# Reading the interface of a minibinder, change by change

The starting design is a 73-residue minibinder that rests its second and third helices against a secreted protein from Gammaproteobacteria. All structures and binding effects described here are computed, and none has been measured.

Target sequence, possibly one domain of the protein: MNAWLQLHGFSYVAICQAPDTFAPLFGTAVKRPDFLLLLESIGLIAIDVKNRNRYKKTCYSLPYEDELRRAVAFERLFRIPVWYAYFNREDAGQSFHWISALKALEVGEIKTPHDGSAEFLSIGLEHFEHLHSGSDIARLYAHRLPGVGNLSALIAAKTPVNP

Starting design: STPEEIEDELYREFFRLADEYRAARRRGDVAGMRRIARRMKKVLVRAIRLAHRYGLPPAPVDQMVDSFFNILR

Co-folded model of the target and the binder:
């Protein structure tokens, strides 16, 4: 992901993953994302990178309690949208399959394993945005990225009206 | 309707659906549980987006989020 973001000229910050760099209050309840990405006309999004095999060839899985609940908690607390970016193993990371945490929650199908292991979401590839380059970034806007109004207010504040 | 009034409507609908889900679970109605859970997800996502867009207080939506994840256990 980091190399991909550099290659395509994104404005981003990589979040430190060292154990003592995330407040203990957050550690069990809130997901720490991997990156903050600045979308010039939208604002900040958080990116959580996944590198997993397909579930049933046409889907990706997402742990329900341990991943999605904690990502929703991050989004609620920080007011920054969380996006999952799944490394595309078929092209060795030349592209990523992107979905917002809220979209994943809405469209994901809850699976209850027969063996009693934790529930997960099965999310069909048709719900992901398949991004190859920075020129594809406009597709993330179609998922109703929060903060567009806030970004407009921020732009207005950056161009001050003289008294 | 104000954003606060819309959130209150979503809050009431969410918890009404939660009661319906529990009733379906008591009956063993798996198809009904899945149908109701999909509706709960839609209401929840709308409430989260509304509260984010208008800067609404976090407590009503946080109650809905906690209830949703807990009901599926």
């Amino acid at each position: 992901m980091n190399a991909w973001l550099q290659l395509h000229g994104f404005s981003y910050v990589a979040i430190c993953q060292a154990p003592d760099t995330f407040a203990p209050l957050f550690g069990t309840a809130v997901k720490r994302p991997d990156f903050l990405l600045l979308l010039e006309s939208i604002g900040l999004i958080a990116i959580d990178v996944k590198n997993r095999n397909r579930y049933k060839k046409t889907c990706y899985s997402l742990p329900y309690e341990d991943e999605l609940r904690r990502a929703v908690a991050f989004e609620r607390l920080f007011r920054i949208p969380v996006w999952y970016a799944y490394f595309n193993r078929e092209d060795a990371g030349q592209s990523f399959h992107w979905i917002s945490a809220l979209k994943a929650l809405e469209v994901g199908e809850i699976k209850t394993p027969h063996d009693g292991s934790a529930e997960f979401l099965s999310i069909g590839l048709e719900h992901f945005e398949h991004l190859h380059s920075g020129s594809d970034i406009a597709r993330l806007y179609a998922h109703r990225l929060p903060g567009v109004g806030n970004l407009s207010a921020l732009i207005a504040a950056k161009t001050p009206v003289n008294p | 309707s104000t954003p606060e009034e819309i959130e209150d409507e979503l809050y009431r609908e969410f918890f009404r659906l939660a009661d319906e889900y529990r009733a379906a679970r008591r009956r063993g109605d798996v198809a009904g549980m899945r149908r109701i859970a999909r509706r709960m997800k839609k209401v929840l996502v709308r409430a989260i987006r509304l509260a984010h867009r208008y800067g609404l207080p976090p407590a009503p939506v946080d109650q809905m989020v906690d209830s949703f994840f807990n009901i599926l256990r």

On binder helix 2, Val45 lies against target Leu105 and Glu106, and Ile48 against target Arg76 and Leu102. Binder Lys41 and His52 hydrogen-bond to the target backbone at Gly108 and Arg79, respectively.

On binder helix 3, Phe69 nestles among target Tyr64, Leu68 and Arg69, while Asp62 forms a salt bridge with target Arg76. The binder's terminal Arg73 pairs with target Glu65.

Each step changes the best design so far and is compared with it. The changes are always in the binder.

## Helix 2 beside target Arg76

Problem: Could you tell me whether I48D improves this binder's predicted affinity?

Solution: No, predicted affinity drops sharply. Binder Ile48 packs against target Leu102 and Arg76, whereas the aspartate variant cannot be placed reliably on the target. The likely cost is losing a hydrophobic contact and putting a charge beside a leucine, even with an arginine nearby. The starting design stays.

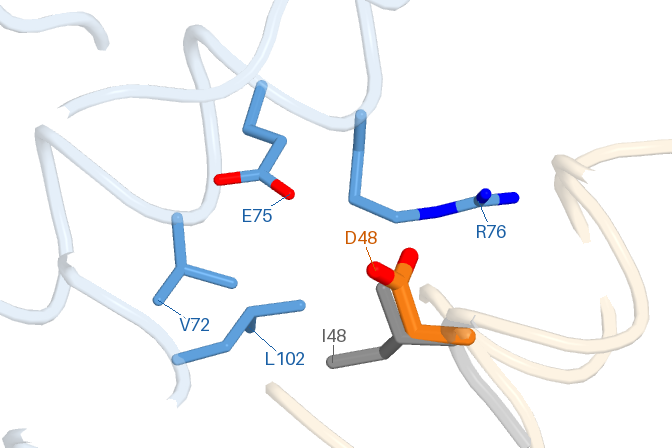
I48D overlaid on the earlier pose near target Val72, Glu75, Arg76 and Leu102, with the old side chain gray, the new one orange and target residues blue. The close-ups each come from a single predicted structure, whose polar contacts are dashed; the text counts only contacts that most of the models share.

Problem: I only have budget for variants expected to improve binding. Does H52D qualify?

Solution: It qualifies; predicted binding goes up. Binder His52 lies against target Arg79 and bonds to its backbone. Aspartate trades those contacts for a salt bridge with target Arg76, which apparently outweighs sitting near the negative charge of target Glu75. H52D is carried forward.

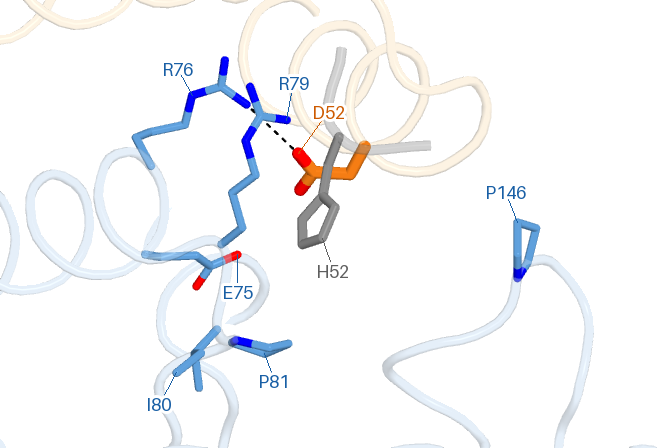
H52D with target Glu75, Arg76, Arg79 and their neighbours.

## Along both contact helices

Problem: Is F69M something I'd regret ordering, binding-wise?

Solution: Probably; modelled binding gets much worse. The ring of binder Phe69 fits against target Tyr64, Leu68 and Arg69, and with methionine no dependable complex emerges. Hydrophobicity alone seems insufficient here, perhaps because a flexible chain cannot replace a broad, flat ring. The change is dropped.

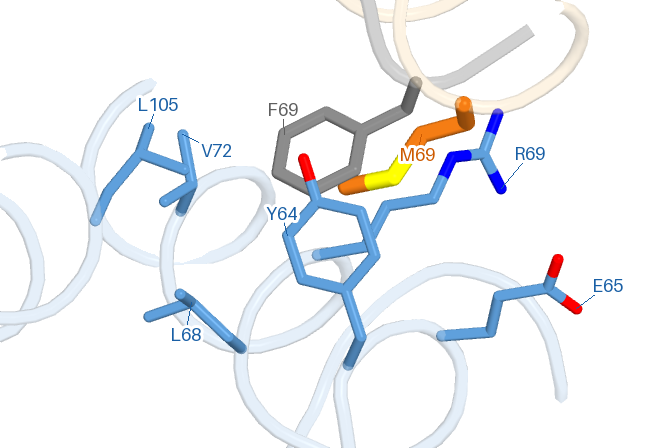
F69M among target Tyr64, Glu65, Leu68, Arg69, Val72 and Leu105.

Problem: How would you categorise K41M+R73Y: affinity-enhancing, affinity-reducing or affinity-neutral?

Solution: Strongly affinity-reducing, by prediction. Binder Lys41 touches target Leu105 and bonds to the backbone of target Gly108, while binder Arg73 only grazes target Glu65 in the best design so far. The variant has no trustworthy placement and is set aside. Methionine cannot donate lysine's side-chain hydrogen bond, a plausible cause, though the effects of the two changes cannot be separated.

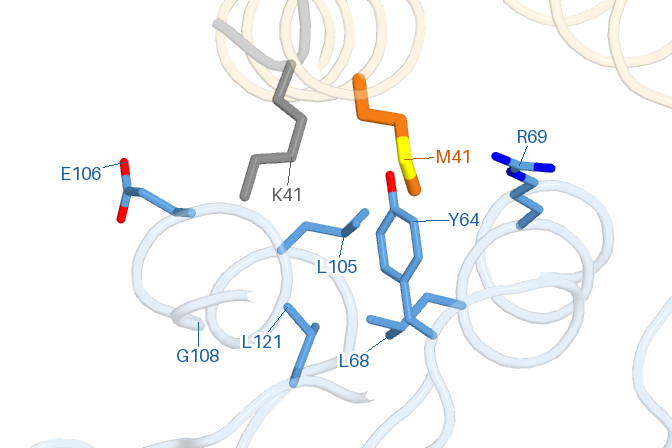
K41M with target residues including Leu105, Glu106 and Gly108.

Problem: Does the D52L+D66T+F69I variant enhance binding to the target?

Solution: No, it greatly reduces predicted binding. It removes both the binder's Asp52 bridge to target Arg76 and its Phe69 ring, along with Asp66, which only brushes target Arg69 from helix 3. No convincing bound arrangement remains. Earlier steps make either of the first two losses a reasonable suspect, and none of the changes is kept.

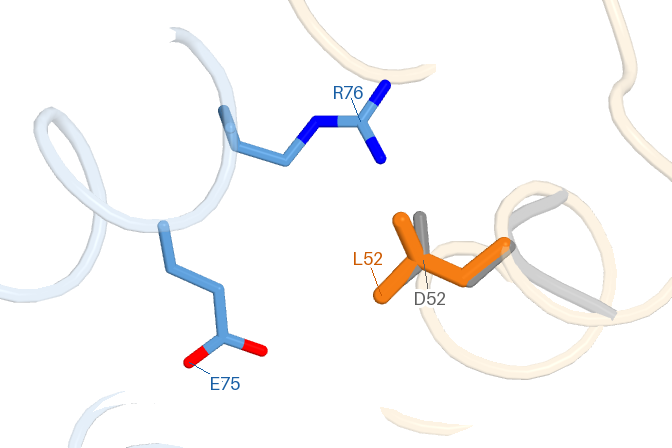
D52L overlaid on the earlier pose beside target Glu75 and Arg76.

Problem: I'd be obliged to know whether R34M+I48L+A51L improves affinity. Does it?

Solution: No, computed affinity falls steeply. On binder helix 2, Ile48 packs against target Leu102, while Arg34 and Ala51 lightly touch target Thr112 and Arg76, respectively. The variant's position on the target is uncertain. Leucine could fit poorly at 48 or crowd the interface at 51, but the contacts do not settle this. The best design so far still carries only H52D.

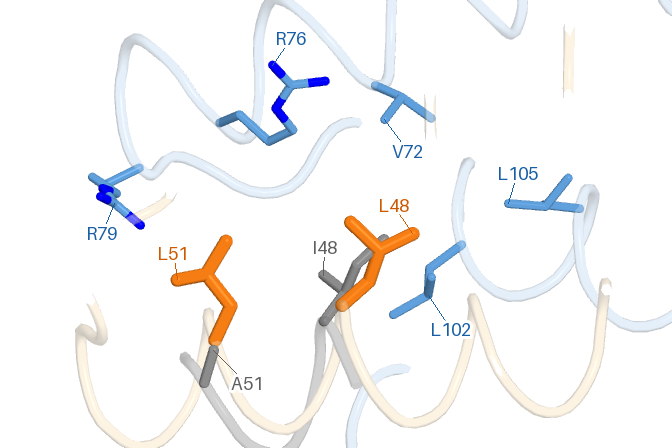
I48L+A51L near target Val72, Arg76, Arg79, Leu102 and Leu105.

## The rim of the interface

Problem: My budget covers only predicted gains in binding. Does N70Y qualify?

Solution: It doesn't; predicted binding is essentially flat. Asn70, on binder helix 3, hydrogen-bonds to target Arg69, and tyrosine finds no lasting contact. That bond appears to add little, as is common where water can take a partner's place. The binder keeps Asn70.

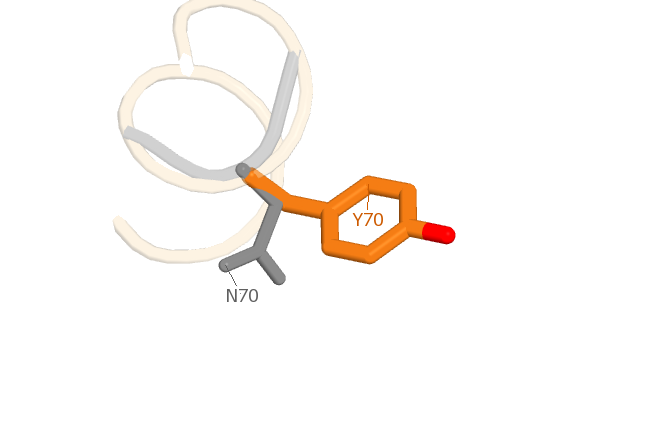
N70Y with the old binder overlaid on the new pose and no target residue close enough to draw.

Problem: Would I regret ordering K42Q+R53F?

Solution: Not really; modelled binding is about the same. Both positions lie on binder helix 2. Gln42 gives up lysine's faint contact with target Glu106, while Phe53 settles against target Pro146 and Leu151, where arginine only skimmed the proline. The added packing brings no clear net benefit, and the pair is not carried forward.

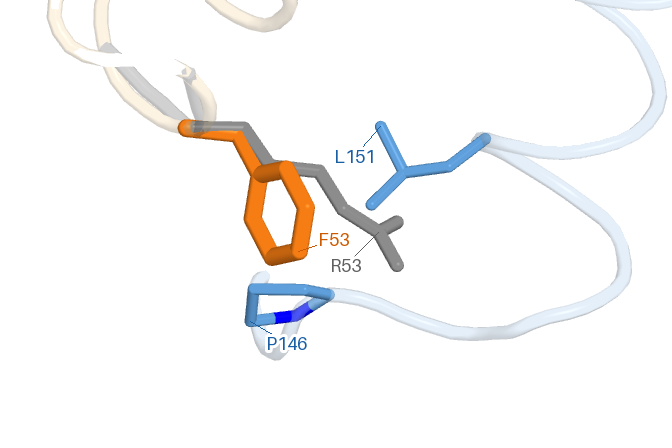
R53F beside target Pro146 and Leu151, with the old binder overlaid on the new pose.

## Facing the target's helices and strands

Problem: Is R34K+I48Y+D66P affinity-enhancing, affinity-reducing or affinity-neutral?

Solution: It is predicted to be affinity-reducing. The binder adopts a different pose, in which its Tyr48 still touches target Leu102 and also packs against and hydrogen-bonds to target Glu75. Binder positions 34 and 66 lose their slight contacts with target Thr112 and Arg69. The bulky tyrosine may force the move, or proline may disturb helix 3. These changes are left behind.

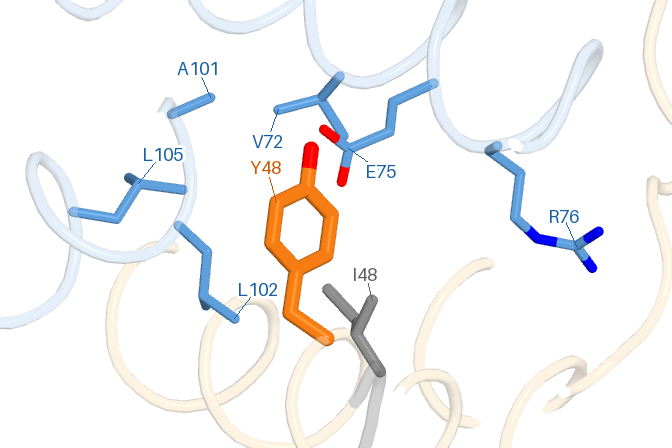
I48Y with target residues including Glu75, Arg76, Leu102 and Leu105.

Problem: Does A37Y+F69W+L72R enhance binding to the target?

Solution: Yes, it greatly enhances predicted binding. On binder helix 2, Ala37 hardly reaches target Ile110, but tyrosine packs against it and hydrogen-bonds to target Tyr64. On helix 3, Trp69 keeps phenylalanine's partners and adds target Glu65. Binder Arg72 exchanges leucine's contact with target Tyr64 for a salt bridge to target Glu119.

The pose shifts as well. Binder Arg49 now meets target Leu102, and the backbone of binder Ala51 bonds to target Arg79, while binder Val65 and Asn70 let go of target Val72 and Arg69. Larger rings and a new charge pair plausibly help, though no single change can take the credit. All three are carried forward.

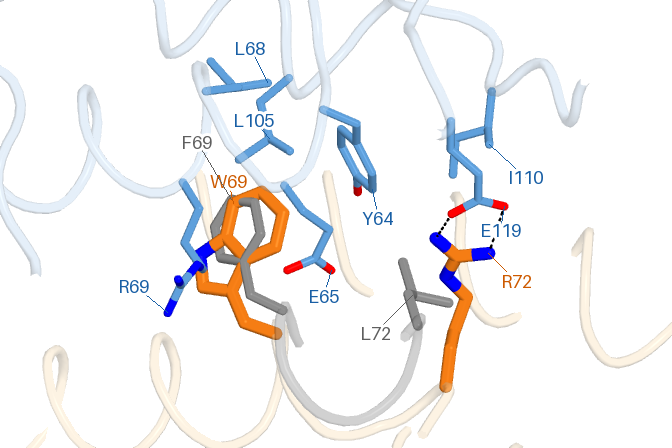
F69W+L72R with target residues including Tyr64, Glu65, Leu68, Arg69, Ile110 and Glu119.

## The binder's tail

Problem: Could you say whether R73N improves affinity?

Solution: No, computed affinity holds roughly steady. Binder Arg73 forms a salt bridge with target Glu65 but also sits near the positive target Arg69. Asparagine makes no persistent contact, so attraction and repulsion may be lost together. Elsewhere, binder Val65 regains target Val72 and binder Arg49 leaves target Leu102. Arg73 stays in the binder.

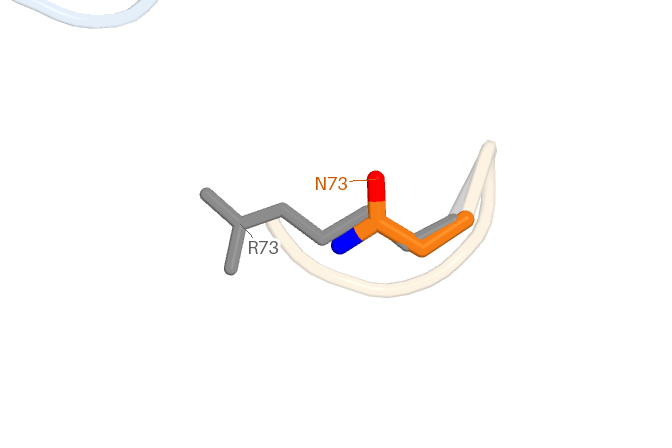
R73N with the old binder overlaid on the new pose and no target residue within drawing range.

## Around target Leu102, Leu105 and Arg76

Problem: If I can pay only for variants predicted to bind better, does V45Q qualify?

Solution: It doesn't; predicted binding goes far down. Binder Val45 sits against target Leu102, Leu105 and Glu106, and the glutamine variant finds no reliable seat. A longer, polar side chain probably suits this close hydrophobic contact badly. Valine is retained.

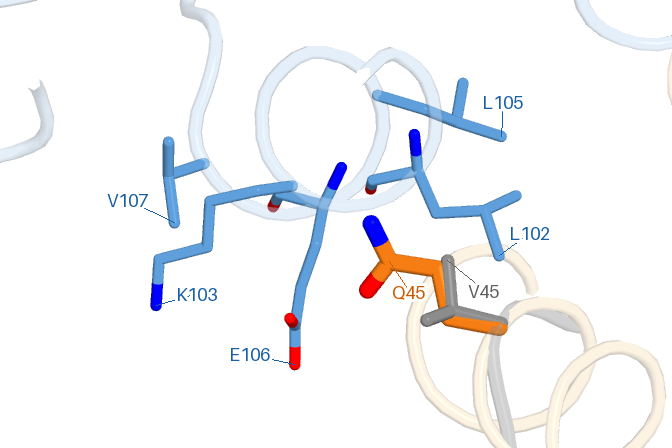
V45Q overlaid on the earlier pose near target Leu102, Lys103, Leu105, Glu106 and Val107.

Problem: Binding-wise, is Y37R+R49K+R73V an order I'd regret?

Solution: Probably; binding is expected to be much worse. Binder Arg37 bridges to target Glu119 but gives up tyrosine's contacts with target Tyr64 and Ile110. Binder Lys49 preserves the packing against target Leu102 and the bridge to target Glu106, while Val73 loses the bridge to target Glu65.

As the pose shifts, binder Phe68 gains target Tyr64 and binder Asp52 moves away from target Glu75, but binder Ile48 and Ala51 lose target Arg76 and Arg79. Since R73N is tolerated and lysine keeps arginine's contacts, losing the tyrosine is the leading suspect, though it is not tested alone. Nothing is carried forward.

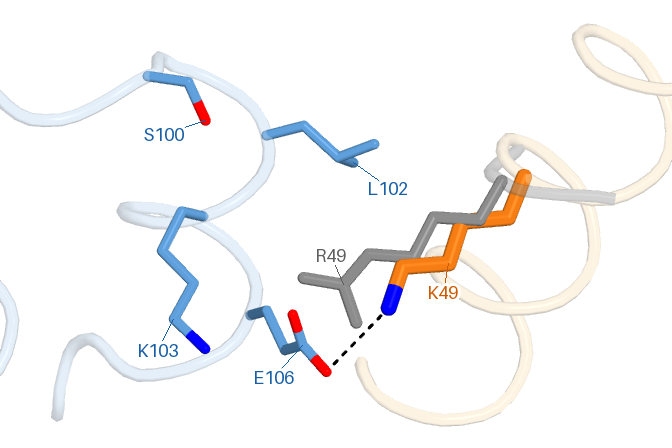
R49K beside target Ser100, Leu102, Lys103 and Glu106.

Problem: Where does I48Q+D62Y+R72K belong: affinity-enhancing, affinity-reducing or affinity-neutral?

Solution: Affinity-reducing in the prediction, and by a wide margin. Binder Ile48 packs against target Arg76 and Leu102, while binder Asp62 and Arg72 bridge to target Arg76 and Glu119. The changes make the first polar, take the charge from the second and shorten the third. Any could contribute, and there is no credible complex to tell them apart. The best design so far stands.

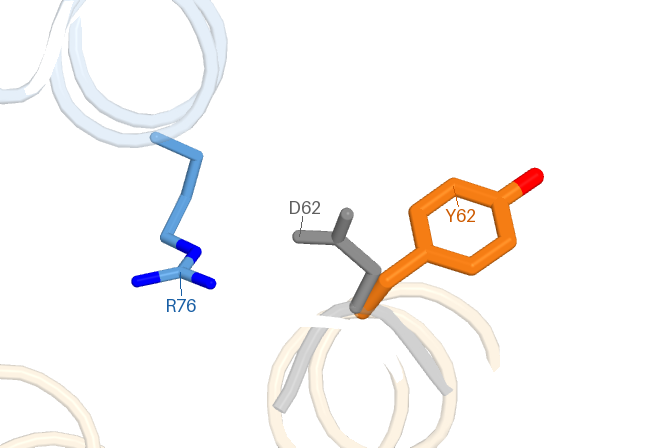
D62Y overlaid on the earlier pose next to target Arg76.

Problem: Does the K41R+F68V variant enhance binding?

Solution: Yes, it enhances modelled binding. Binder Arg41 keeps lysine's hydrogen bonds to the target backbone at Leu105 and Gly108, still packs against that leucine, and also reaches target Ile110. On helix 3, Val68 loses phenylalanine's contact with target Leu105.

Binder Val65 regains target Val72, while binder Arg49 leaves target Leu102 and binder Pro58 loses a backbone hydrogen bond to target Arg76. Arginine's reach may help, or the smaller valine may let helix 3 settle. Both changes are carried forward.

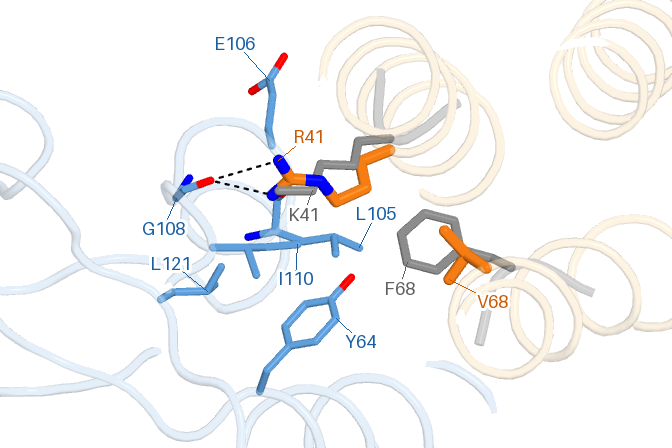
K41R+F68V with target Tyr64, Leu105, Glu106, Gly108, Ile110 and Leu121.

## The N-terminal part of helix 2

Problem: Would you tell me whether V30K+I36T improves affinity?

Solution: No, predicted affinity is about level. Neither binder position has a stable contact with the target before or after, which probably explains why polar replacements matter so little. Binder Val65 loses its contact with target Val72 at no evident cost. The pair is not kept.

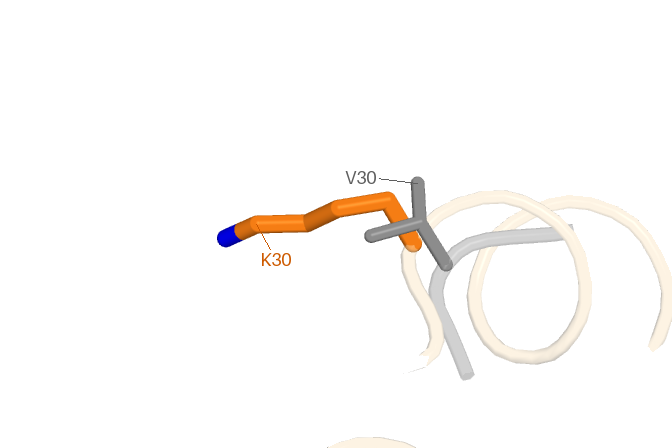
V30K, with no target residue near enough to be drawn.

## The whole interface

The best design overall carries A37Y+K41R+H52D+F68V+F69W+L72R. It is predicted to bind far better than the start, and its interface is modelled with confidence.

Final design: STPEEIEDELYREFFRLADEYRAARRRGDVAGMRRIYRRMRKVLVRAIRLADRYGLPPAPVDQMVDSVWNIRR

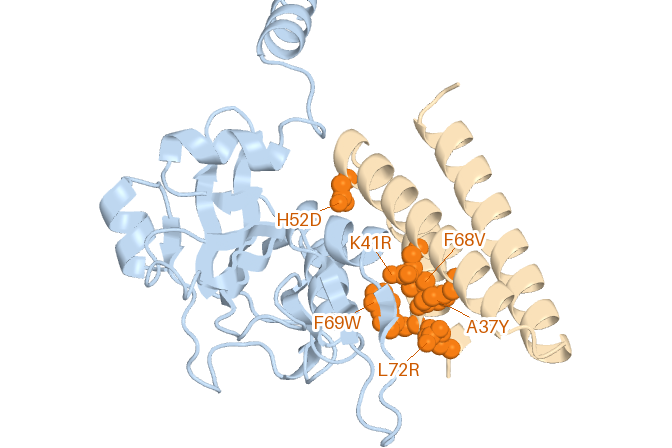
The whole final complex, with the target pale blue, the binder pale orange and side chains that differ from the start as orange spheres.

The predictions favor a hydrophobic centre with carefully matched shapes. Binder Val45 and Ile48 supply compact, branched side chains for the patch around target Leu102 and Leu105. Binder position 69 does best with a large aromatic ring against target Tyr64, Leu68 and Arg69. Tyrosine at binder position 37, supported only by combined changes, links target Tyr64 and Ile110.

Around that centre, they favor complementary polar groups. Binder Asp52 and Asp62 pair with target Arg76, and Asp52 also with target Arg79. Binder Arg49 and Arg72 pair with target Glu106 and Glu119, and a long hydrogen-bond donor at binder position 41 reaches the target backbone. Binder positions 30, 36, 42, 53, 70 and 73 each accept a substitution with little predicted effect.

The predictions argue against polar side chains at binder positions 45 and 48 and against losing the ring at 69. Less certainly, they also disfavor reshaping 48, placing proline in helix 3, or stripping away the binder's Tyr37, its donor at 41 or its acids facing target Arg76.